Student: The target is axolotl (Ambystoma mexicanum) phospholipase A2 inhibitor 25 kDa subunit-like isoform X1: MLAVLGGQHRRRDEHRPPNHGGPSLSGYSLKCQKCTSDTDSSCTGPSETCAASDNVCVSTYSGYIGSTEVQRSCGKSNICNVAYSLTTLMLPIERSFTCCNIGNCTPATPVLATINDRANGHTCDSCFSILSMAMTCETDMTSACAGQQTTCFNYVETKSEGNSIMSGCATQSACGLSYGNVTITCSKSDAGKDPNGGAHLQQSHLFLFFAGILLLCLS

The starting nanobody, numbered sequentially, is: QVQLVESGGGLVQPGGSLRLSCVASGFISGASIMNWFRQAPGKEREFVAGVLGIGNYTYYADSVKGRFTVSRDDAKNTVYLQMNSLKPEDTGVYYCKRSRLLLDDPLWGQGTQVTVSS

The predicted pose of the binder on its target:
Amino acid sequence: MLAVLGGQHRRRDEHRPPNHGGPSLSGYSLKCQKCTSDTDSSCTGPSETCAASDNVCVSTYSGYIGSTEVQRSCGKSNICNVAYSLTTLMLPIERSFTCCNIGNCTPATPVLATINDRANGHTCDSCFSILSMAMTCETDMTSACAGQQTTCFNYVETKSEGNSIMSGCATQSACGLSYGNVTITCSKSDAGKDPNGGAHLQQSHLFLFFAGILLLCLS
Amino acid sequence: QVQLVESGGGLVQPGGSLRLSCVASGFISGASIMNWFRQAPGKEREFVAGVLGIGNYTYYADSVKGRFTVSRDDAKNTVYLQMNSLKPEDTGVYYCKRSRLLLDDPLWGQGTQVTVSS
Repeated sequence: MLAVLGGQHRRRDEHRPPNHGGPSLSGYSLKCQKCTSDTDSSCTGPSETCAASDNVCVSTYSGYIGSTEVQRSCGKSNICNVAYSLTTLMLPIERSFTCCNIGNCTPATPVLATINDRANGHTCDSCFSILSMAMTCETDMTSACAGQQTTCFNYVETKSEGNSIMSGCATQSACGLSYGNVTITCSKSDAGKDPNGGAHLQQSHLFLFFAGILLLCLS
Repeated sequence: QVQLVESGGGLVQPGGSLRLSCVASGFISGASIMNWFRQAPGKEREFVAGVLGIGNYTYYADSVKGRFTVSRDDAKNTVYLQMNSLKPEDTGVYYCKRSRLLLDDPLWGQGTQVTVSS
């Protein structure tokens, strides 16, 4: 009860059931904090009114070797409690999302998975591009996938000044996600293969090593 | 609060060279993206070159490829832009920008003037 002092008891509203889900609340706009930090596990910032299609406040936590980042924003509930792992250009990335759906709520800090850099036998082509008019980038190298990363991904963040694009290895949980301006699509990885054709021991060809030589002969 | 300060601009003849520096007042994480932009009078800011912190992955606008080199010295919290074979079209204010790989939270420097004219 906040009848005594106004400053101490904003928490009274926390005991009322949420009213956002009631049939008469259509058209209500959610407000969420918008902030980022690369030094703390939390951030605070000004509230923004969400787009009508955004029905949750989201906390996004990104883990890299030697650093972490947190972002809070409006979002859609399809991302809630998702976690995924990526490797691109030899950079392992862990991401996790938590949500809440009451105006100006603070989503719980996500639990980050431990970085797993132990190779698992899958490989994927990797690239990175910014300010691009394309939806894919030219591959620069092959990444060794780690842990549960058994698929290849293409990550596009659409921006008015040009897209940010990257590709590499991902856990299946990244596949098909679309949130904010981001779309992640997946394709099959190269599993269990090595350049000398380990699965073709009875073959007389070193297919992976000589694919370039064959192309030169035909050209 | 991290601040970015550019230096090394000046007046140079066509075909000359300059080296720009961008010094950060605090730590720049390995997940940071450090970019150079430039702005000629009456024109919009345009991308020049950048480097991703991890792996020293670099990338360039087509107009500067082969002439400019971006590099990073993490011990000094400094990013460099080596500009060779300068042309009058390279004239403008050069800005350093820090972004984060997966977050849109840019930090801009104040800029340094580069003038290429005979």

Tutor: All structures and binding outcomes here are computed, not measured.

Student: What do the nanobody swaps Ser29Met, Ala31Gly and Leu103Ile do?

Tutor: They are expected to hurt badly. Originally, Ala31 in CDR1 rests on target Tyr64, and Leu103 in CDR3 on target Thr36 and Gln71. The mutant cannot be placed reliably, so the cause is unclear. The starting design remains our template.

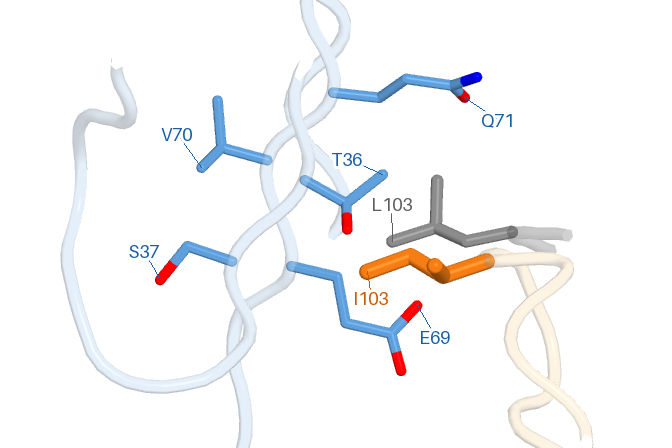
Leu103Ile near target Thr36 and Gln71, with the old side chain gray, the new orange and target residues blue. Dashes in these pictures mark polar contacts in a single prediction; the discussion ignores those that don't recur across predictions.

Student: And Ile28Leu, Gly30Ser and Ala31Gly?

Tutor: This mutant ranks higher and becomes the template. Ser30 meets target Tyr64 and hydrogen-bonds to the target's Ile65 backbone, perhaps offsetting the packing that Gly31 gives up. Leu28 makes no lasting contact.

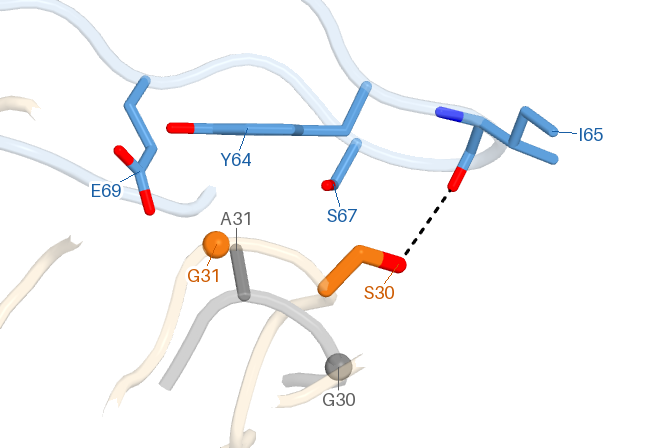
Gly30Ser and Ala31Gly beside target Tyr64 and Ile65.

Student: What about Ser30Asp, Ile33Thr and Ile54Ala?

Tutor: The modelled interface improves, so all three carry forward. Ala54 in CDR2 settles against target Leu91, which isoleucine was not holding, and Thr33 retains contact with target Phe128. Asp30 loses serine's hydrogen bond. A smaller residue at 54 may seat the loop better, though its effect is not isolated.

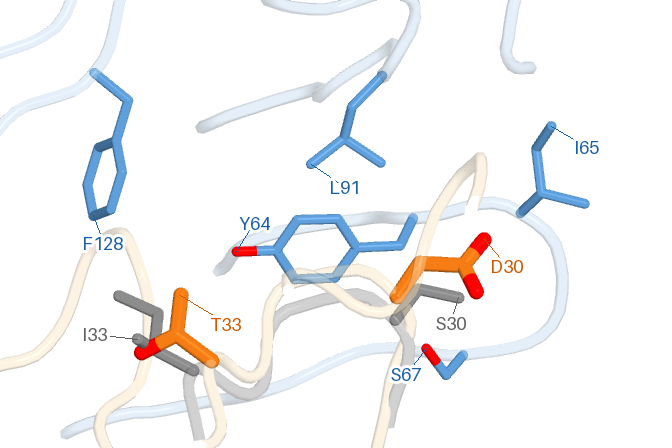
Ser30Asp and Ile33Thr with target Tyr64, Ile65 and Phe128.

Student: How do Gly31Ala, Tyr57Arg and Arg100Leu fare?

Tutor: The mutant is predicted to bind far more weakly. Leu100 cannot keep arginine's salt bridges to target Asp38 and Glu69, and the nanobody shifts. Arg57 forms a salt bridge with target Asp140, apparently too little compensation for losing the tyrosine ring and a polar partner for that acidic pair.

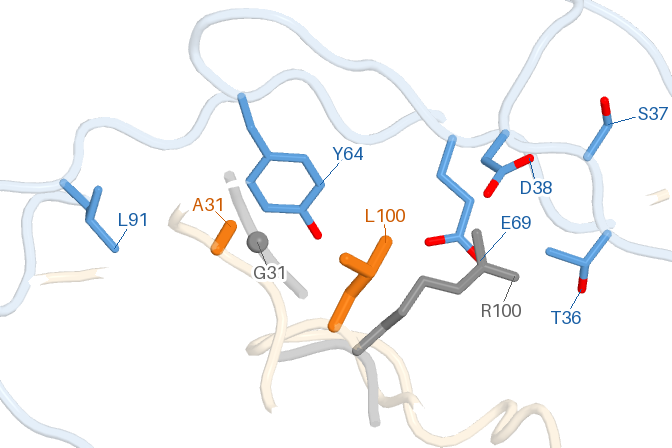
Arg100Leu and Gly31Ala near target Asp38, Tyr64 and Glu69.

Student: Suppose the swaps are Asp30Gly, Gly53Leu and Asn56Ser?

Tutor: The ranking is about level, and the template stays. Gly30 hydrogen-bonds through its backbone to target Ser67, while binder Arg98 loses a salt bridge to target Asp38, so gains and losses may cancel. Positions 53 and 56 have no stable contacts either way.

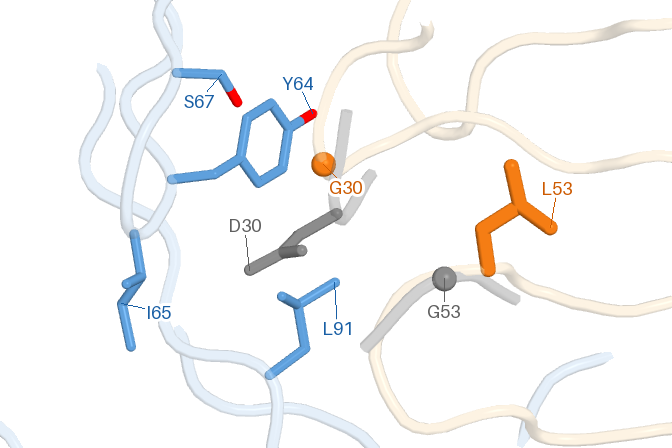
Asp30Gly and Gly53Leu with target Ser67 and Leu91.

Student: What happens with Tyr57Leu, Leu101Tyr and Leu103Tyr?

Tutor: That mutant ranks far lower. It has no trustworthy pose, but Leu57 cannot reproduce tyrosine's hydrogen bond to target Asp140. Larger rings might also crowd the places where the leucines fit, such as Leu101's seat on target Phe128 and Met166.

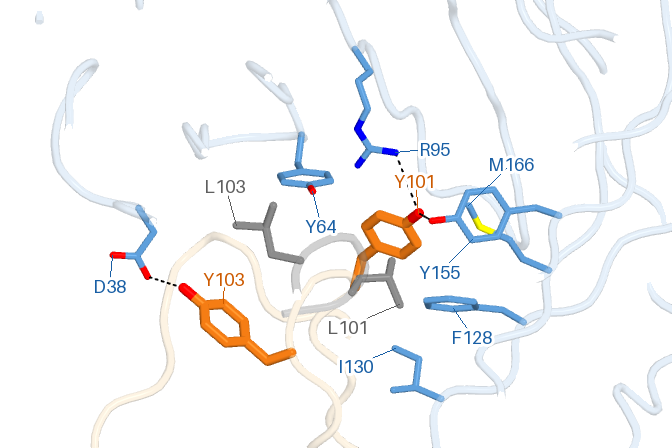
Leu101Tyr and Leu103Tyr with target Phe128, Tyr155 and Met166.

Student: And Phe27Tyr with Ser29Ala?

Tutor: Predicted binding is essentially unchanged, and neither is kept. Tyr27 gives up packing against target Ser67, and Ala29 lacks the hydroxyl for bonding to target Glu69. Those CDR1 contacts seem dispensable here.

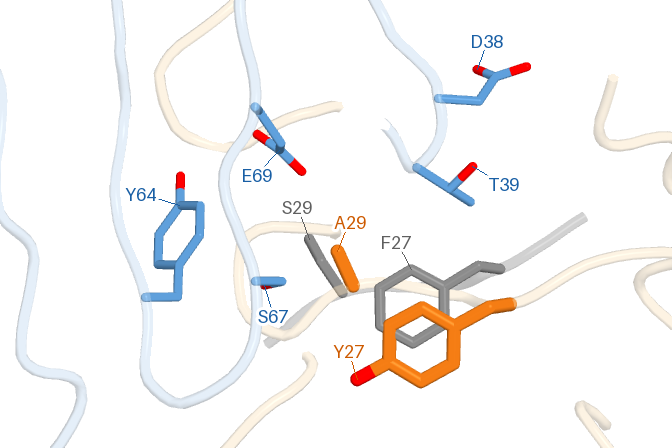
Phe27Tyr and Ser29Ala near target Thr39, Ser67 and Glu69.

Student: How about Asp30Trp, Tyr57His and Asp105Thr?

Tutor: The modelled interface deteriorates sharply. His57 still lies against target Leu89 and Asp140, but without the hydrogen bond. Trp30 reaches Leu208 in the target's hydrophobic tail, and Thr105 meets target Thr36, while binder Ala54 leaves target Leu91. The new packing apparently cannot cover the losses.

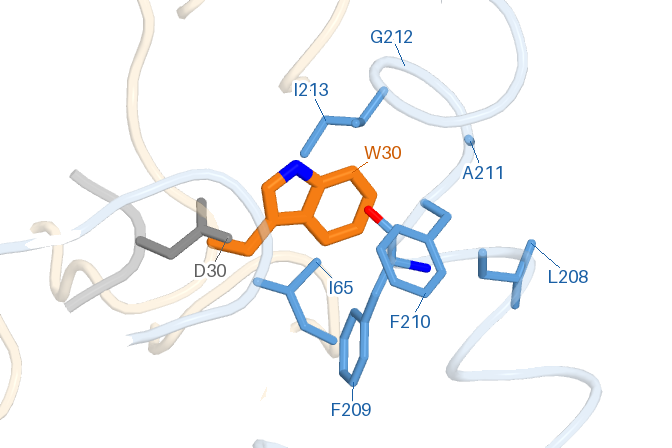
Asp30Trp with target Ile65 and Leu208.

Student: What of Leu101Ile, Leu102Lys and Leu103Asn?

Tutor: This is expected to be a much weaker binder. The template's Leu102 nestles among target Ile93, Arg95, Tyr155 and Met166. Lysine would bring a positive charge into largely hydrophobic surroundings beside an arginine, and Asn103 would offer less nonpolar surface. That is inference, since no dependable pose emerges.

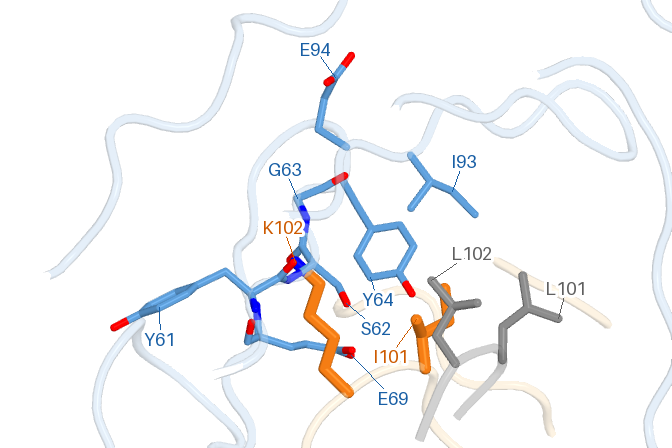
Leu102Lys and Leu101Ile laid onto the template's pose, near target Tyr64 and Ile93.

Student: And Tyr59Ala with Asp104Leu?

Tutor: The pair is expected to hurt greatly. It removes the ring resting on target Phe128 and the charge paired with target Lys159. Any relief of repulsion from target Glu157 seems insufficient, though the mutant's placement is uncertain.

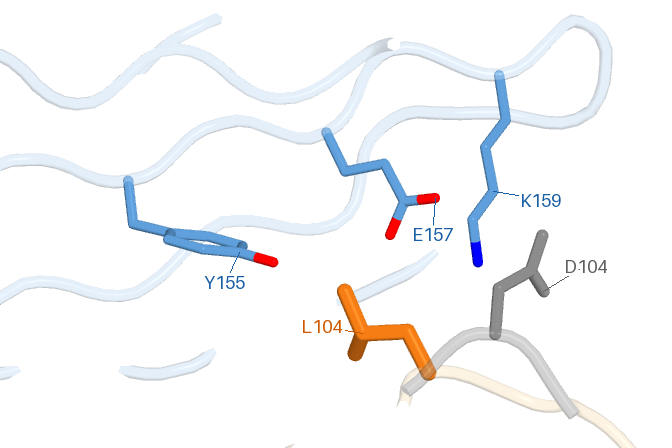
Asp104Leu beside target Glu157 and Lys159.

Student: What do Leu52Val and Arg100Tyr do?

Tutor: The mutant is predicted to bind more tightly and becomes the template. Tyr100 replaces arginine's salt bridges with a hydrogen bond to target Asp38, while lying against both that residue and target Glu69. A ring with a polar tip may suit this acidic patch. Val52 contacts target Leu89 instead of Leu91 and could share the credit.

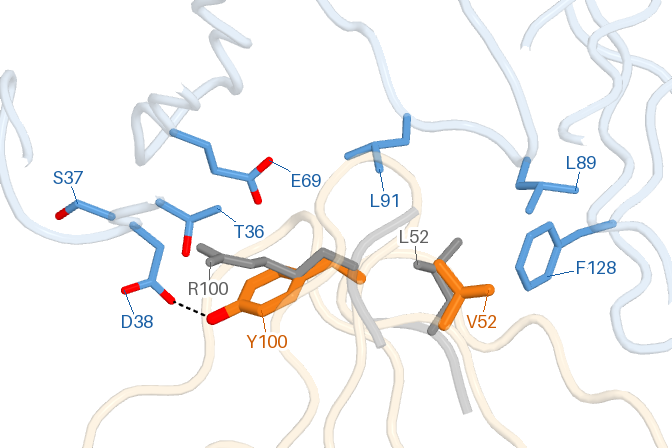
Arg100Tyr and Leu52Val with target Asp38, Glu69 and Leu89.

Student: How do Phe27Tyr, Gly53Ile and Asn56Gly compare?

Tutor: Together they are expected to help, and they join the template. Tyr27 only brushes the target's loops, and positions 53 and 56 still lack steady partners, so their own contacts explain little. The effect may be indirect: binder Asp30 gains packing against target Gly66, and binder Ala54 returns to target Leu91.

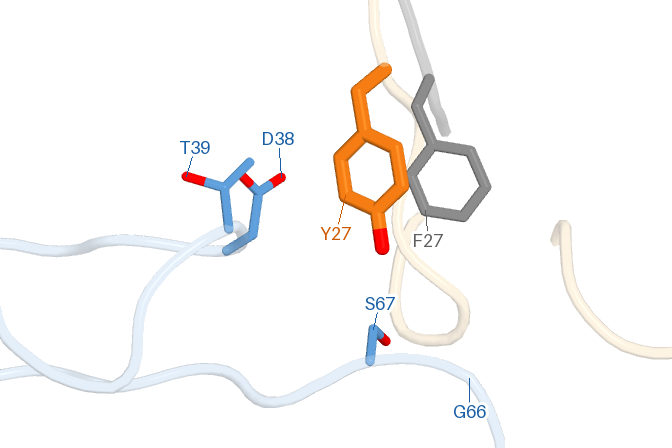
Phe27Tyr near target Asp38, Thr39, Gly66 and Ser67.

Student: What about Asp30Gly, Gly56Asn and Tyr100Arg?

Tutor: Much weaker binding is predicted. Gly30 keeps the backbone bond to target Ser67 but loses hold of target Tyr64 and Gly66. Arg100 regains a salt bridge to target Asp38 without tyrosine's packing. Each of these residues was tolerated earlier, so their cost probably depends on the surrounding sequence.

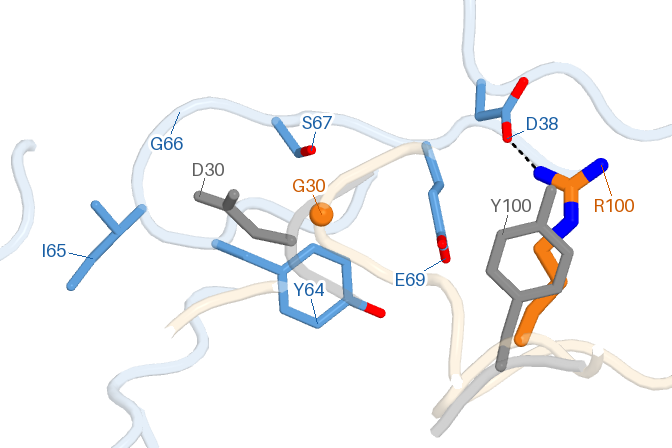
Asp30Gly and Tyr100Arg with target Asp38, Tyr64, Gly66 and Glu69.

Student: And Arg98Asn, Leu103Asn and Asp104Tyr?

Tutor: This mutant ranks far below the template. No reliable pose is available, but shorter, polar Asn103 may lose leucine's fit against target Thr36, Glu69 and Gln71. Replacing Asp104 could also disturb its backbone hydrogen bond to that glutamine. Arg98 only grazes target Asp38 in the template.

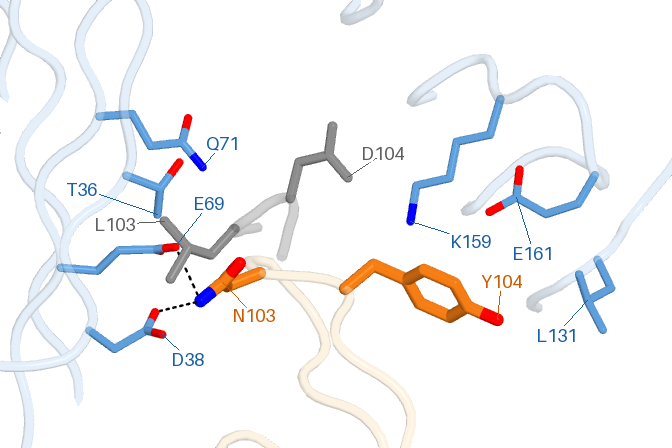
Leu103Asn and Asp104Tyr near target Thr36, Glu69 and Gln71.

Student: What comes of Gly31Arg with Asp104Gly?

Tutor: It is expected to be a far weaker binder, so the template stands. Gly31 sits close to target Tyr64, Ser67 and Glu69, where arginine may not fit, and Gly104 could loosen CDR3. Without a credible pose, both explanations are tentative.

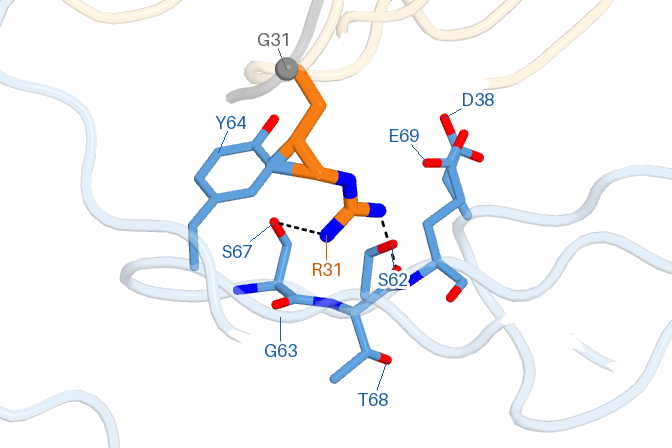
Gly31Arg beside target Tyr64, Ser67 and Glu69.

Student: Which design is best overall?

Tutor: The one carrying Phe27Tyr, Ile28Leu, Gly30Asp, Ala31Gly, Ile33Thr, Leu52Val, Gly53Ile, Ile54Ala, Asn56Gly and Arg100Tyr. It ranks far above the start, with a confidently modelled interface: QVQLVESGGGLVQPGGSLRLSCVASGYLSDGSTMNWFRQAPGKEREFVAGVVIAGGYTYYADSVKGRFTVSRDDAKNTVYLQMNSLKPEDTGVYYCKRSYLLLDDPLWGQGTQVTVSS

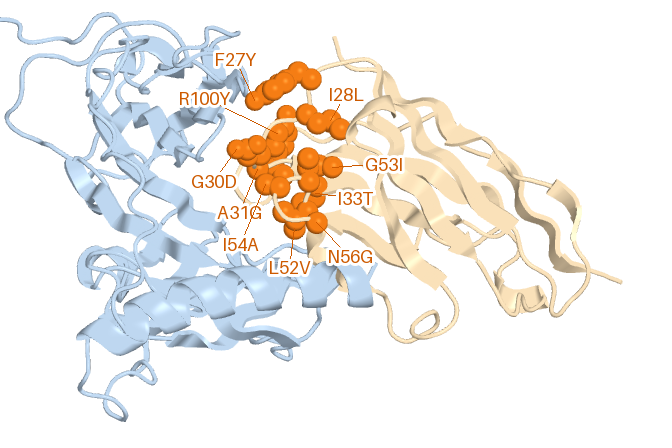
The final complex, with the target pale blue, the binder pale orange and side chains that differ from the start as orange spheres.

Student: So what does this target want from a binder?

Tutor: The predictions favor nonpolar side chains against its strands. Binder Leu101 and Tyr59 cover target Phe128, binder Leu102 sits by target Ile93 and Met166, and binder Leu103 lies along target Thr36 and Gln71. The binder's small Ala54 meets target Leu91, while its framework Phe37 and Phe47, never varied, cover target Leu131 and Ile130.

At acidic spots, they favor tyrosines that both pack and hydrogen-bond: binder Tyr57 at target Asp140, and binder Tyr100 at target Asp38. In CDR1, they favor Asp30 against the target loop around Gly66, with a small neighbor at 31.

They argue against charged or polar replacements for the CDR3 leucines, losing the rings at 57 and 59, bulk at 31, and replacing Asp104. Because the swaps come in groups, each of these preferences remains an inference.